Target, a DUF6252 family protein from Flavobacteriaceae: MFLIITAILLLSCEKDEELTSINGDGTGGFSCILNGTIMNPSGGGIGGNKTCRINYISEEEVYFFLVGFTSDQFGFSGVDAVVYFGDLDNFEGRTFNLTGNGNNQENYGSVIKGSYDEEGSNYSTDSIYNGTLEILHYDRENYTVSGTFEFEAVNELGEVITISDGRFDSRLGY

Starting design, a 79-residue minibinder: MLSLLKDHPGVLKDALGRQALRRFKNGLPKVPEEKREEAIERFKEFVKEYVKENKGKGDDDQPSLEEIYKKVKAILKGQ

Backbone model:
Amino acid sequence: MFLIITAILLLSCEKDEELTSINGDGTGGFSCILNGTIMNPSGGGIGGNKTCRINYISEEEVYFFLVGFTSDQFGFSGVDAVVYFGDLDNFEGRTFNLTGNGNNQENYGSVIKGSYDEEGSNYSTDSIYNGTLEILHYDRENYTVSGTFEFEAVNELGEVITISDGRFDSRLGY
Amino acid sequence: MLSLLKDHPGVLKDALGRQALRRFKNGLPKVPEEKREEAIERFKEFVKEYVKENKGKGDDDQPSLEEIYKKVKAILKGQ
């Protein structure tokens, strides 16, 4: 009797986390699986805990798409993906390879887990540990974007983190 | 070196802040060694101002990625 009640309470706590839907209209939100655990936006940042934006970088003559969010469900974690593309008319339906580590118009995924100033807290994709990001829907009239991402990333200690079932369905910020 | 954000941990809860830090860290080894400490101190000041100016602002009211990257680039160039 007592063990059954305890198990029910533990199960209820675990149901606080669900992967978000990809509705295609900006209403689904953000989520992913970090090393087998569902991660959703939570906690506060300076300007919130989510970002989804396209910006043109005039000096580089390229569009830049940033999607990412922060969670403090299991300590501090931040996940981001960045892709570069040349034409808004050829963005929807694209799949991008996340193989870089954040320079010179490289597409990449990254994870920060714990303090950024601690050794080993910063994970990035590279040519060995990598993945993809796909744009499923892009609505220029209503400023929404949806899609998926997944990747492996590695820190300077050689430790690997896995992001799977990543998704976004959000209004684009400025 | 890795304690750049000890006094401003909130910047890591913001995707723009994370991208600024990544650009700075990736560029810092290319700065002449004798100028690296100055670049670090200027980046710390940038972070301090970023936190102060952007606290409470929504995604639509924050600076653009281009503005962020230009500021980080200027810091790395000593400008």

The site is a set of target strands bordered by loops. Binder helix 2 lies across the strands near target T51, L66, D80 and Y108, helix 3 meets the glycine-rich target loop around I46, and helix 4 runs beside target N55 to E59. All structures and binding outcomes described here are computed, and none comes from an assay. Each round makes one substitution in the reference, the best design so far.

## Round 1: R18K

With R18K applied, predicted binding is reduced. In helix 2, the arginine forms a salt bridge with target D80, hydrogen-bonds to target T70 and rests against target G78 and I112. Lysine keeps only the salt bridge, suggesting that charge alone cannot replace the broad, flat guanidinium group. R18 is retained.

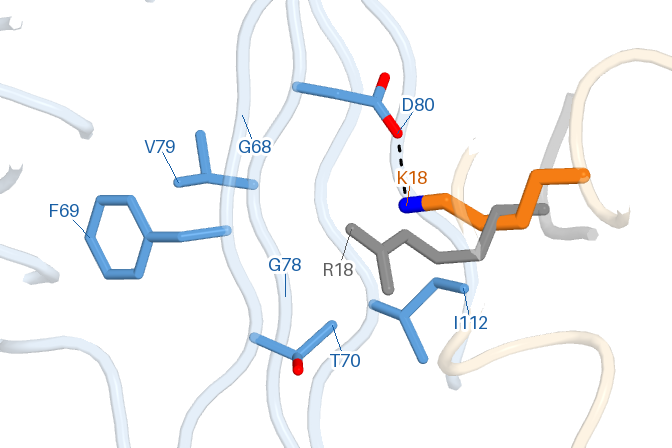
R18K near target T70, G78, D80 and I112, with the old side chain gray, the new one orange and target residues blue. Only one of the repeated predictions is pictured each time, with dashes for its possible hydrogen bonds; the text follows the consensus of the predictions, so the two can differ.

## Round 2: D14N

D14N is classified as affinity-enhancing in the prediction. The aspartate, in the loop before helix 2, only grazes the target. Asparagine lies against target I46 and hydrogen-bonds to its backbone, plausibly because an amide can donate a hydrogen bond where a carboxylate cannot. Binder K57 and D59 also gain backbone hydrogen bonds with target G47. D14N enters the reference.

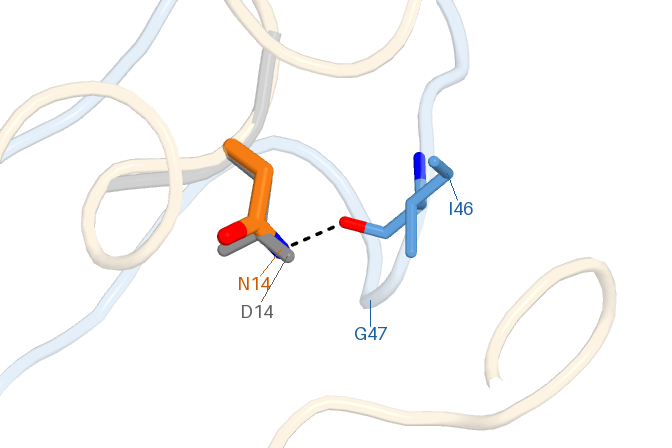
D14N beside target I46 and G47.

## Round 3: L16Y

Judged against the reference, L16Y confers diminished predicted binding. Leucine in helix 2 leans on target R53; tyrosine adds a hydrogen bond to it and reaches target T51 and L66. However, binder K13 and R18 lose their hydrogen bonds to target T70, so the larger ring may unsettle its neighbours. L16 stays.

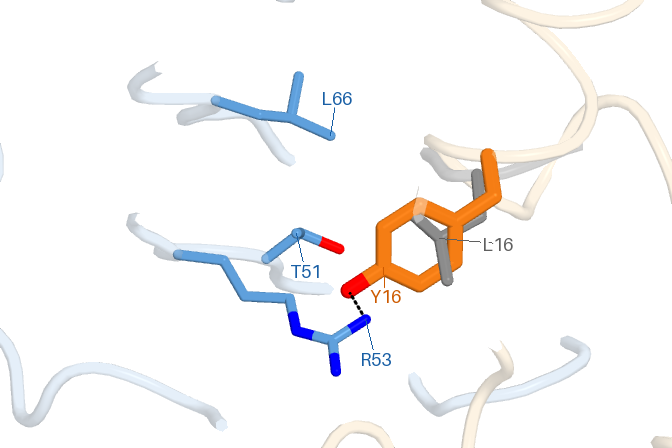
L16Y with target T51, R53 and L66.

## Round 4: K25Y

K25Y seems to leave computed affinity intact. This helix 2 lysine only brushes target N122, and tyrosine finds no lasting contact, so there appears to be little to lose or gain. The reference keeps K25.

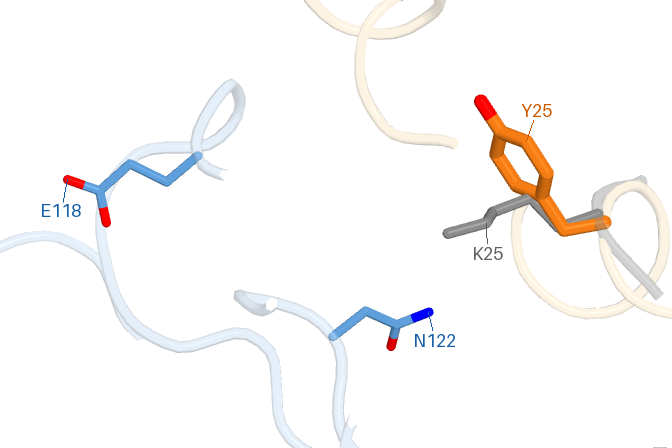
K25Y with target E118 and N122.

## Round 5: R18E

With R18E applied, binding is expected to be greatly reduced. The variant cannot be placed reliably on the target, so its contacts are unknown. A likely cause is that glutamate brings a negative charge toward target D80, replacing arginine's salt bridge with repulsion. The substitution is dropped.

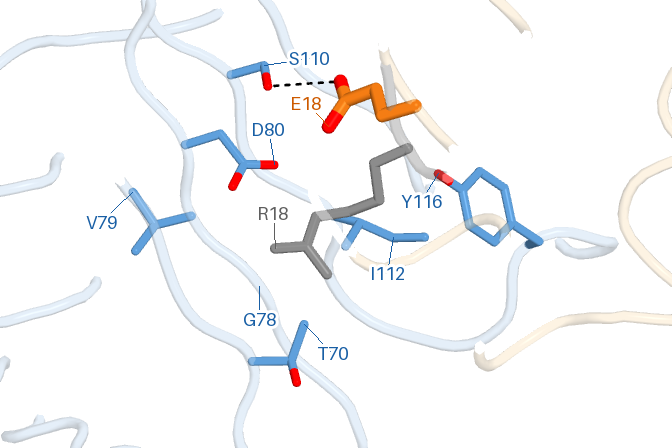
R18E with target T70, G78, D80 and I112.

## Round 6: L2M

The prediction classifies L2M as affinity-neutral. Near the binder's N-terminus, leucine makes only glancing contact with target E119, and the similarly hydrophobic methionine has no stable partner. L2 remains.

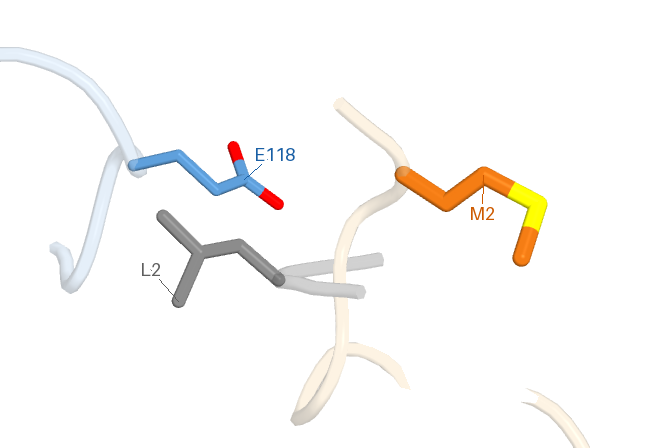
L2M near target E118, with the old binder superimposed on the new pose.

## Round 7: A15P

Relative to the reference, A15P confers improved predicted binding. Alanine at the start of helix 2 touches target T51, whereas proline also fits against target N49, K50 and G68. Proline is well tolerated at a helix start, and its ring may both fill this space and stiffen the backbone.

Binder G10 gains a backbone hydrogen bond with target I46, and binder V11 packs there in place of N14, although binder K57 loses its bond to target G47. A15P is carried forward with D14N.

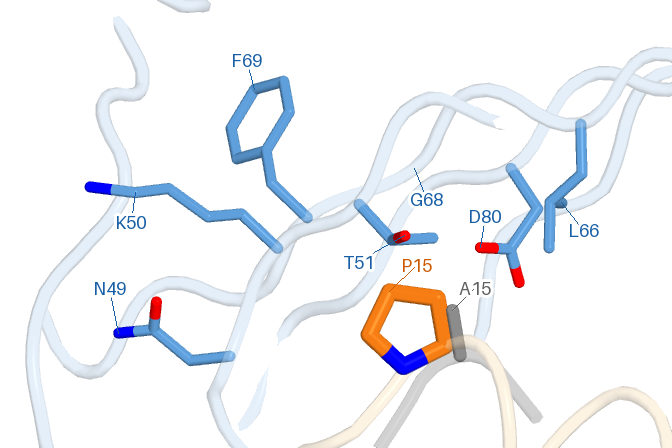
A15P among target N49, K50, T51 and G68.

## Round 8: R18L

R18L seems to diminish modelled affinity sharply. Leucine reaches target I112 but gives up the salt bridge to target D80 and the hydrogen bonds to target T70 and the F69 backbone. Hydrophobic contact apparently cannot compensate for this polar network, and R18 is kept.

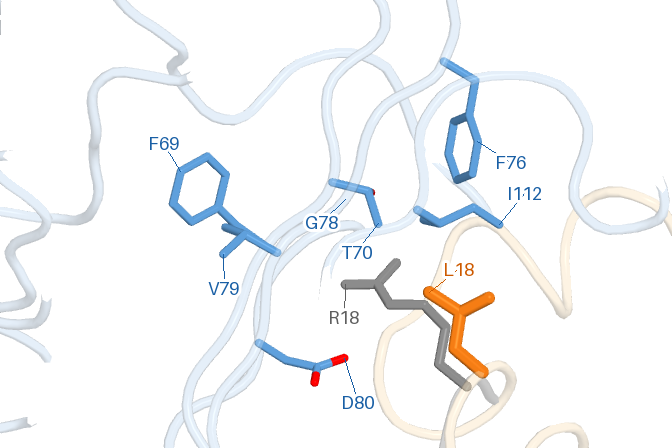
R18L with target F69, T70, D80 and I112.

## Round 9: P15L

With P15L applied, predicted binding falls steeply. Leucine still meets target T51 and G68, but loses target N49 and K50 and lies against the charged target D80. Binder G10 and V11 also release target I46. Since even alanine was accommodated here, leucine may be too bulky, besides lacking proline's rigidity. P15 stays.

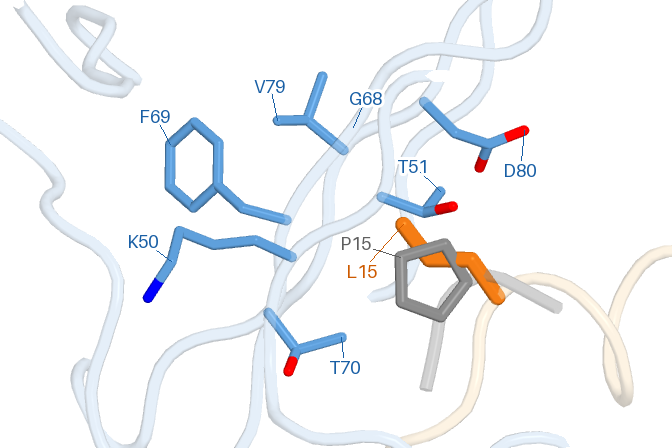
P15L with target K50, T51, G68 and D80.

## Round 10: E66D

E66D falls in the affinity-enhancing class by prediction. Like glutamate, this helix 4 aspartate contacts target I57 and hydrogen-bonds to target S58, but it also bonds to the S58 backbone. The shorter side chain may seat the helix more closely: binder K70 gains a hydrogen bond to target S58, binder Y69 meets target I57, and binder P63 gains a backbone hydrogen bond to target R53. E66D joins the reference.

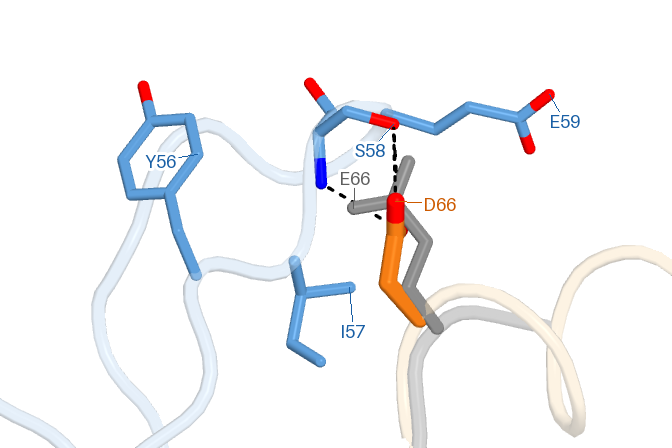
E66D beside target Y56, I57, S58 and E59.

## Round 11: Y69I

Judged against the reference, Y69I confers no appreciable change in predicted binding. Tyrosine in helix 4 covers target I57 and F64, while isoleucine touches only I57. A new hydrogen bond from binder R23 to target Y84 may offset the loss, or the F64 contact may matter little. Y69 is retained.

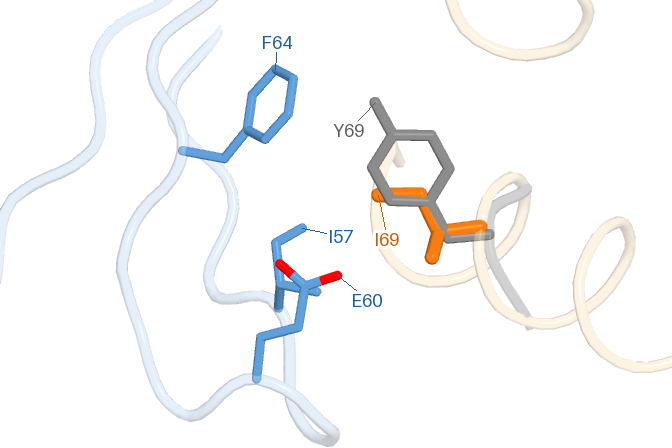
Y69I with target I57, E60 and F64.

## Round 12: D66L

D66L appears to diminish computed affinity. The leucine side chain cannot hydrogen-bond to target S58 and shifts from target I57 to N55, while binder L65 loses its packing and backbone hydrogen bond with that asparagine. This edge of the site seems to prefer a hydrogen-bond acceptor, and D66 stays.

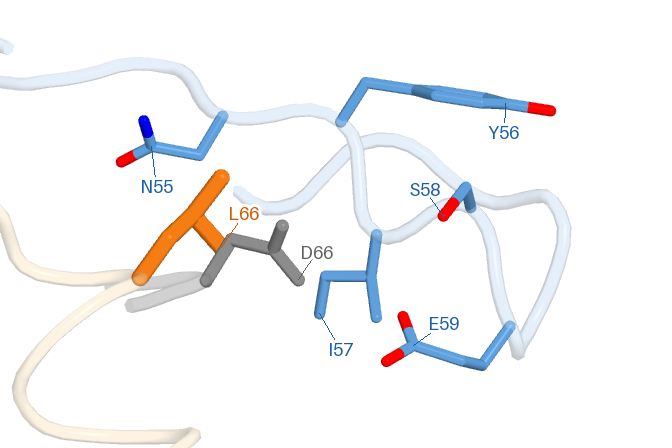
D66L with target N55, I57 and S58.

## Round 13: R18Q

With R18Q applied, binding is predicted to be much weaker. Glutamine is polar but shorter and uncharged; it touches target I112 and reproduces none of arginine's bonds to target F69, T70 or D80. Binder P15 also loses target N49 and K50, suggesting that the disturbance spreads along helix 2. The reference is unchanged.

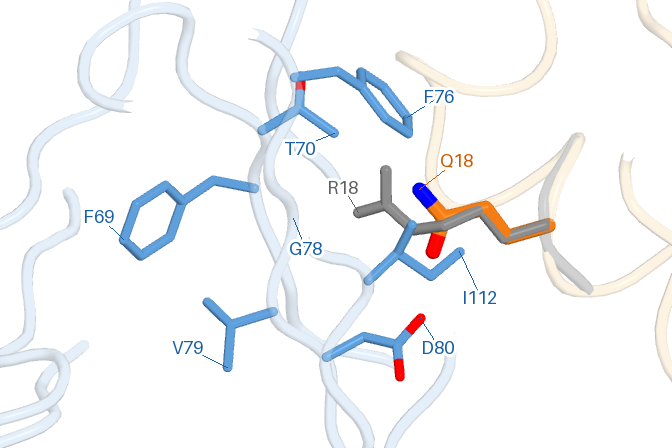
R18Q with target F69, T70, D80 and I112.

## Round 14: L16I

The computed classification of L16I is affinity-neutral. Both isomers rest against target R53, consistent with an aliphatic side chain of this size being sufficient. L16 is kept.

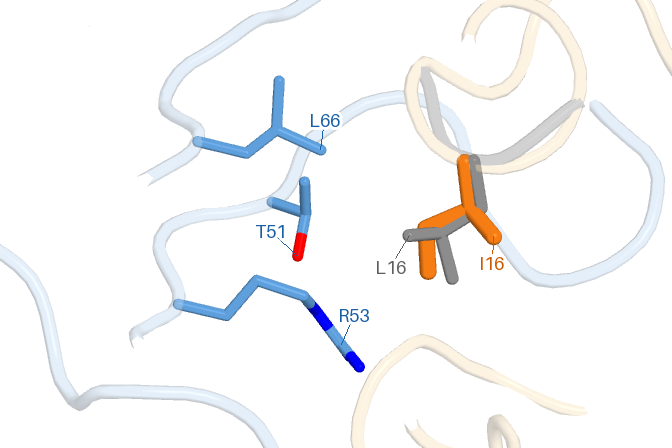
L16I with target T51, R53 and L66.

## Round 15: S3G

Compared with the reference, S3G confers essentially no change in modelled binding. Neither serine nor glycine in this N-terminal loop holds a persistent contact with the target. S3 remains.

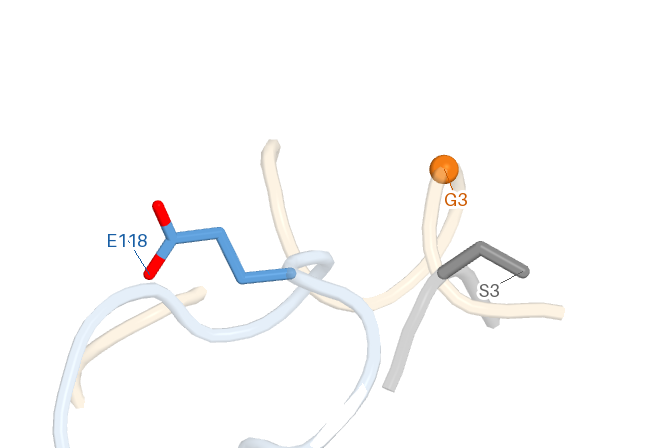
S3G with target E118.

## Round 16: R18Y

R18Y seems to diminish predicted affinity greatly. Tyrosine lies against target I112 without arginine's polar bonds. Binder Q19 picks up a hydrogen bond to target D80, but this apparently cannot replace the lost network. R18 is retained.

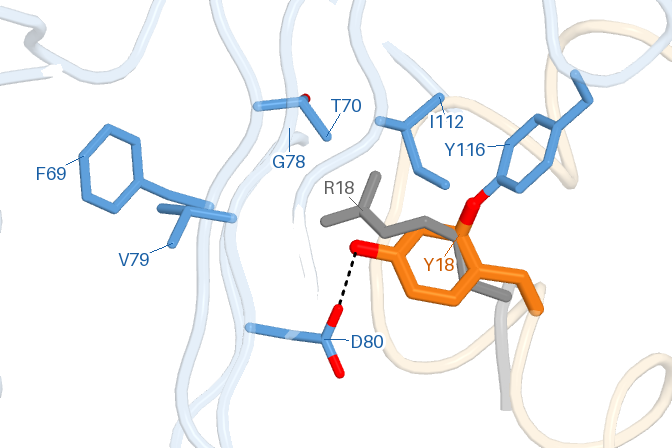
R18Y with target F69, T70, D80 and I112.

## The resulting design

The best design overall, D14N/A15P/E66D, has a confidently modelled interface and is predicted to bind far better than the starting design.

Final sequence: MLSLLKDHPGVLKNPLGRQALRRFKNGLPKVPEEKREEAIERFKEFVKEYVKENKGKGDDDQPSLDEIYKKVKAILKGQ

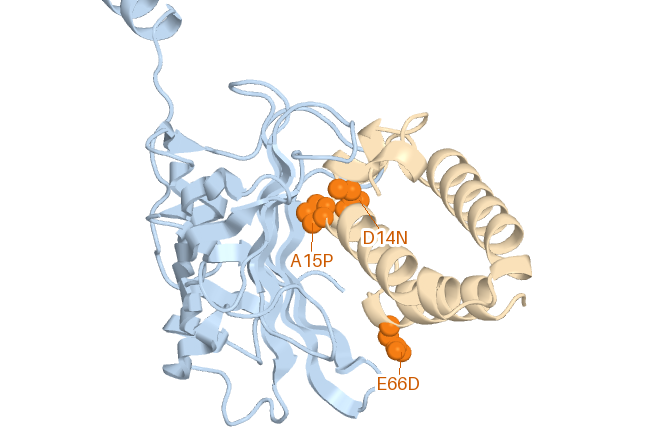
The whole final complex, with the target pale blue, the binder pale orange and the D14N/A15P/E66D side chains as orange spheres.

The predictions favor arginine at binder position 18, where it pairs with target D80 and hydrogen-bonds to target T70 and the F69 backbone. Nearby, they favor asparagine at 14 to bond with the backbone of the target's I46 loop, a compact proline at 15 and a medium aliphatic residue at 16. In helix 4, they favor the short acceptor aspartate at 66, facing target S58, with hydrophobic support from binder L65 and either tyrosine or isoleucine at 69.

The substitutions tried at binder positions 2, 3 and 25 make little predicted difference. The choices to avoid, by these predictions, are leucine at 15 or 66, tyrosine at 16 and, above all, replacement of R18, where lysine is costly and the neutral or acidic residues tried are far more so.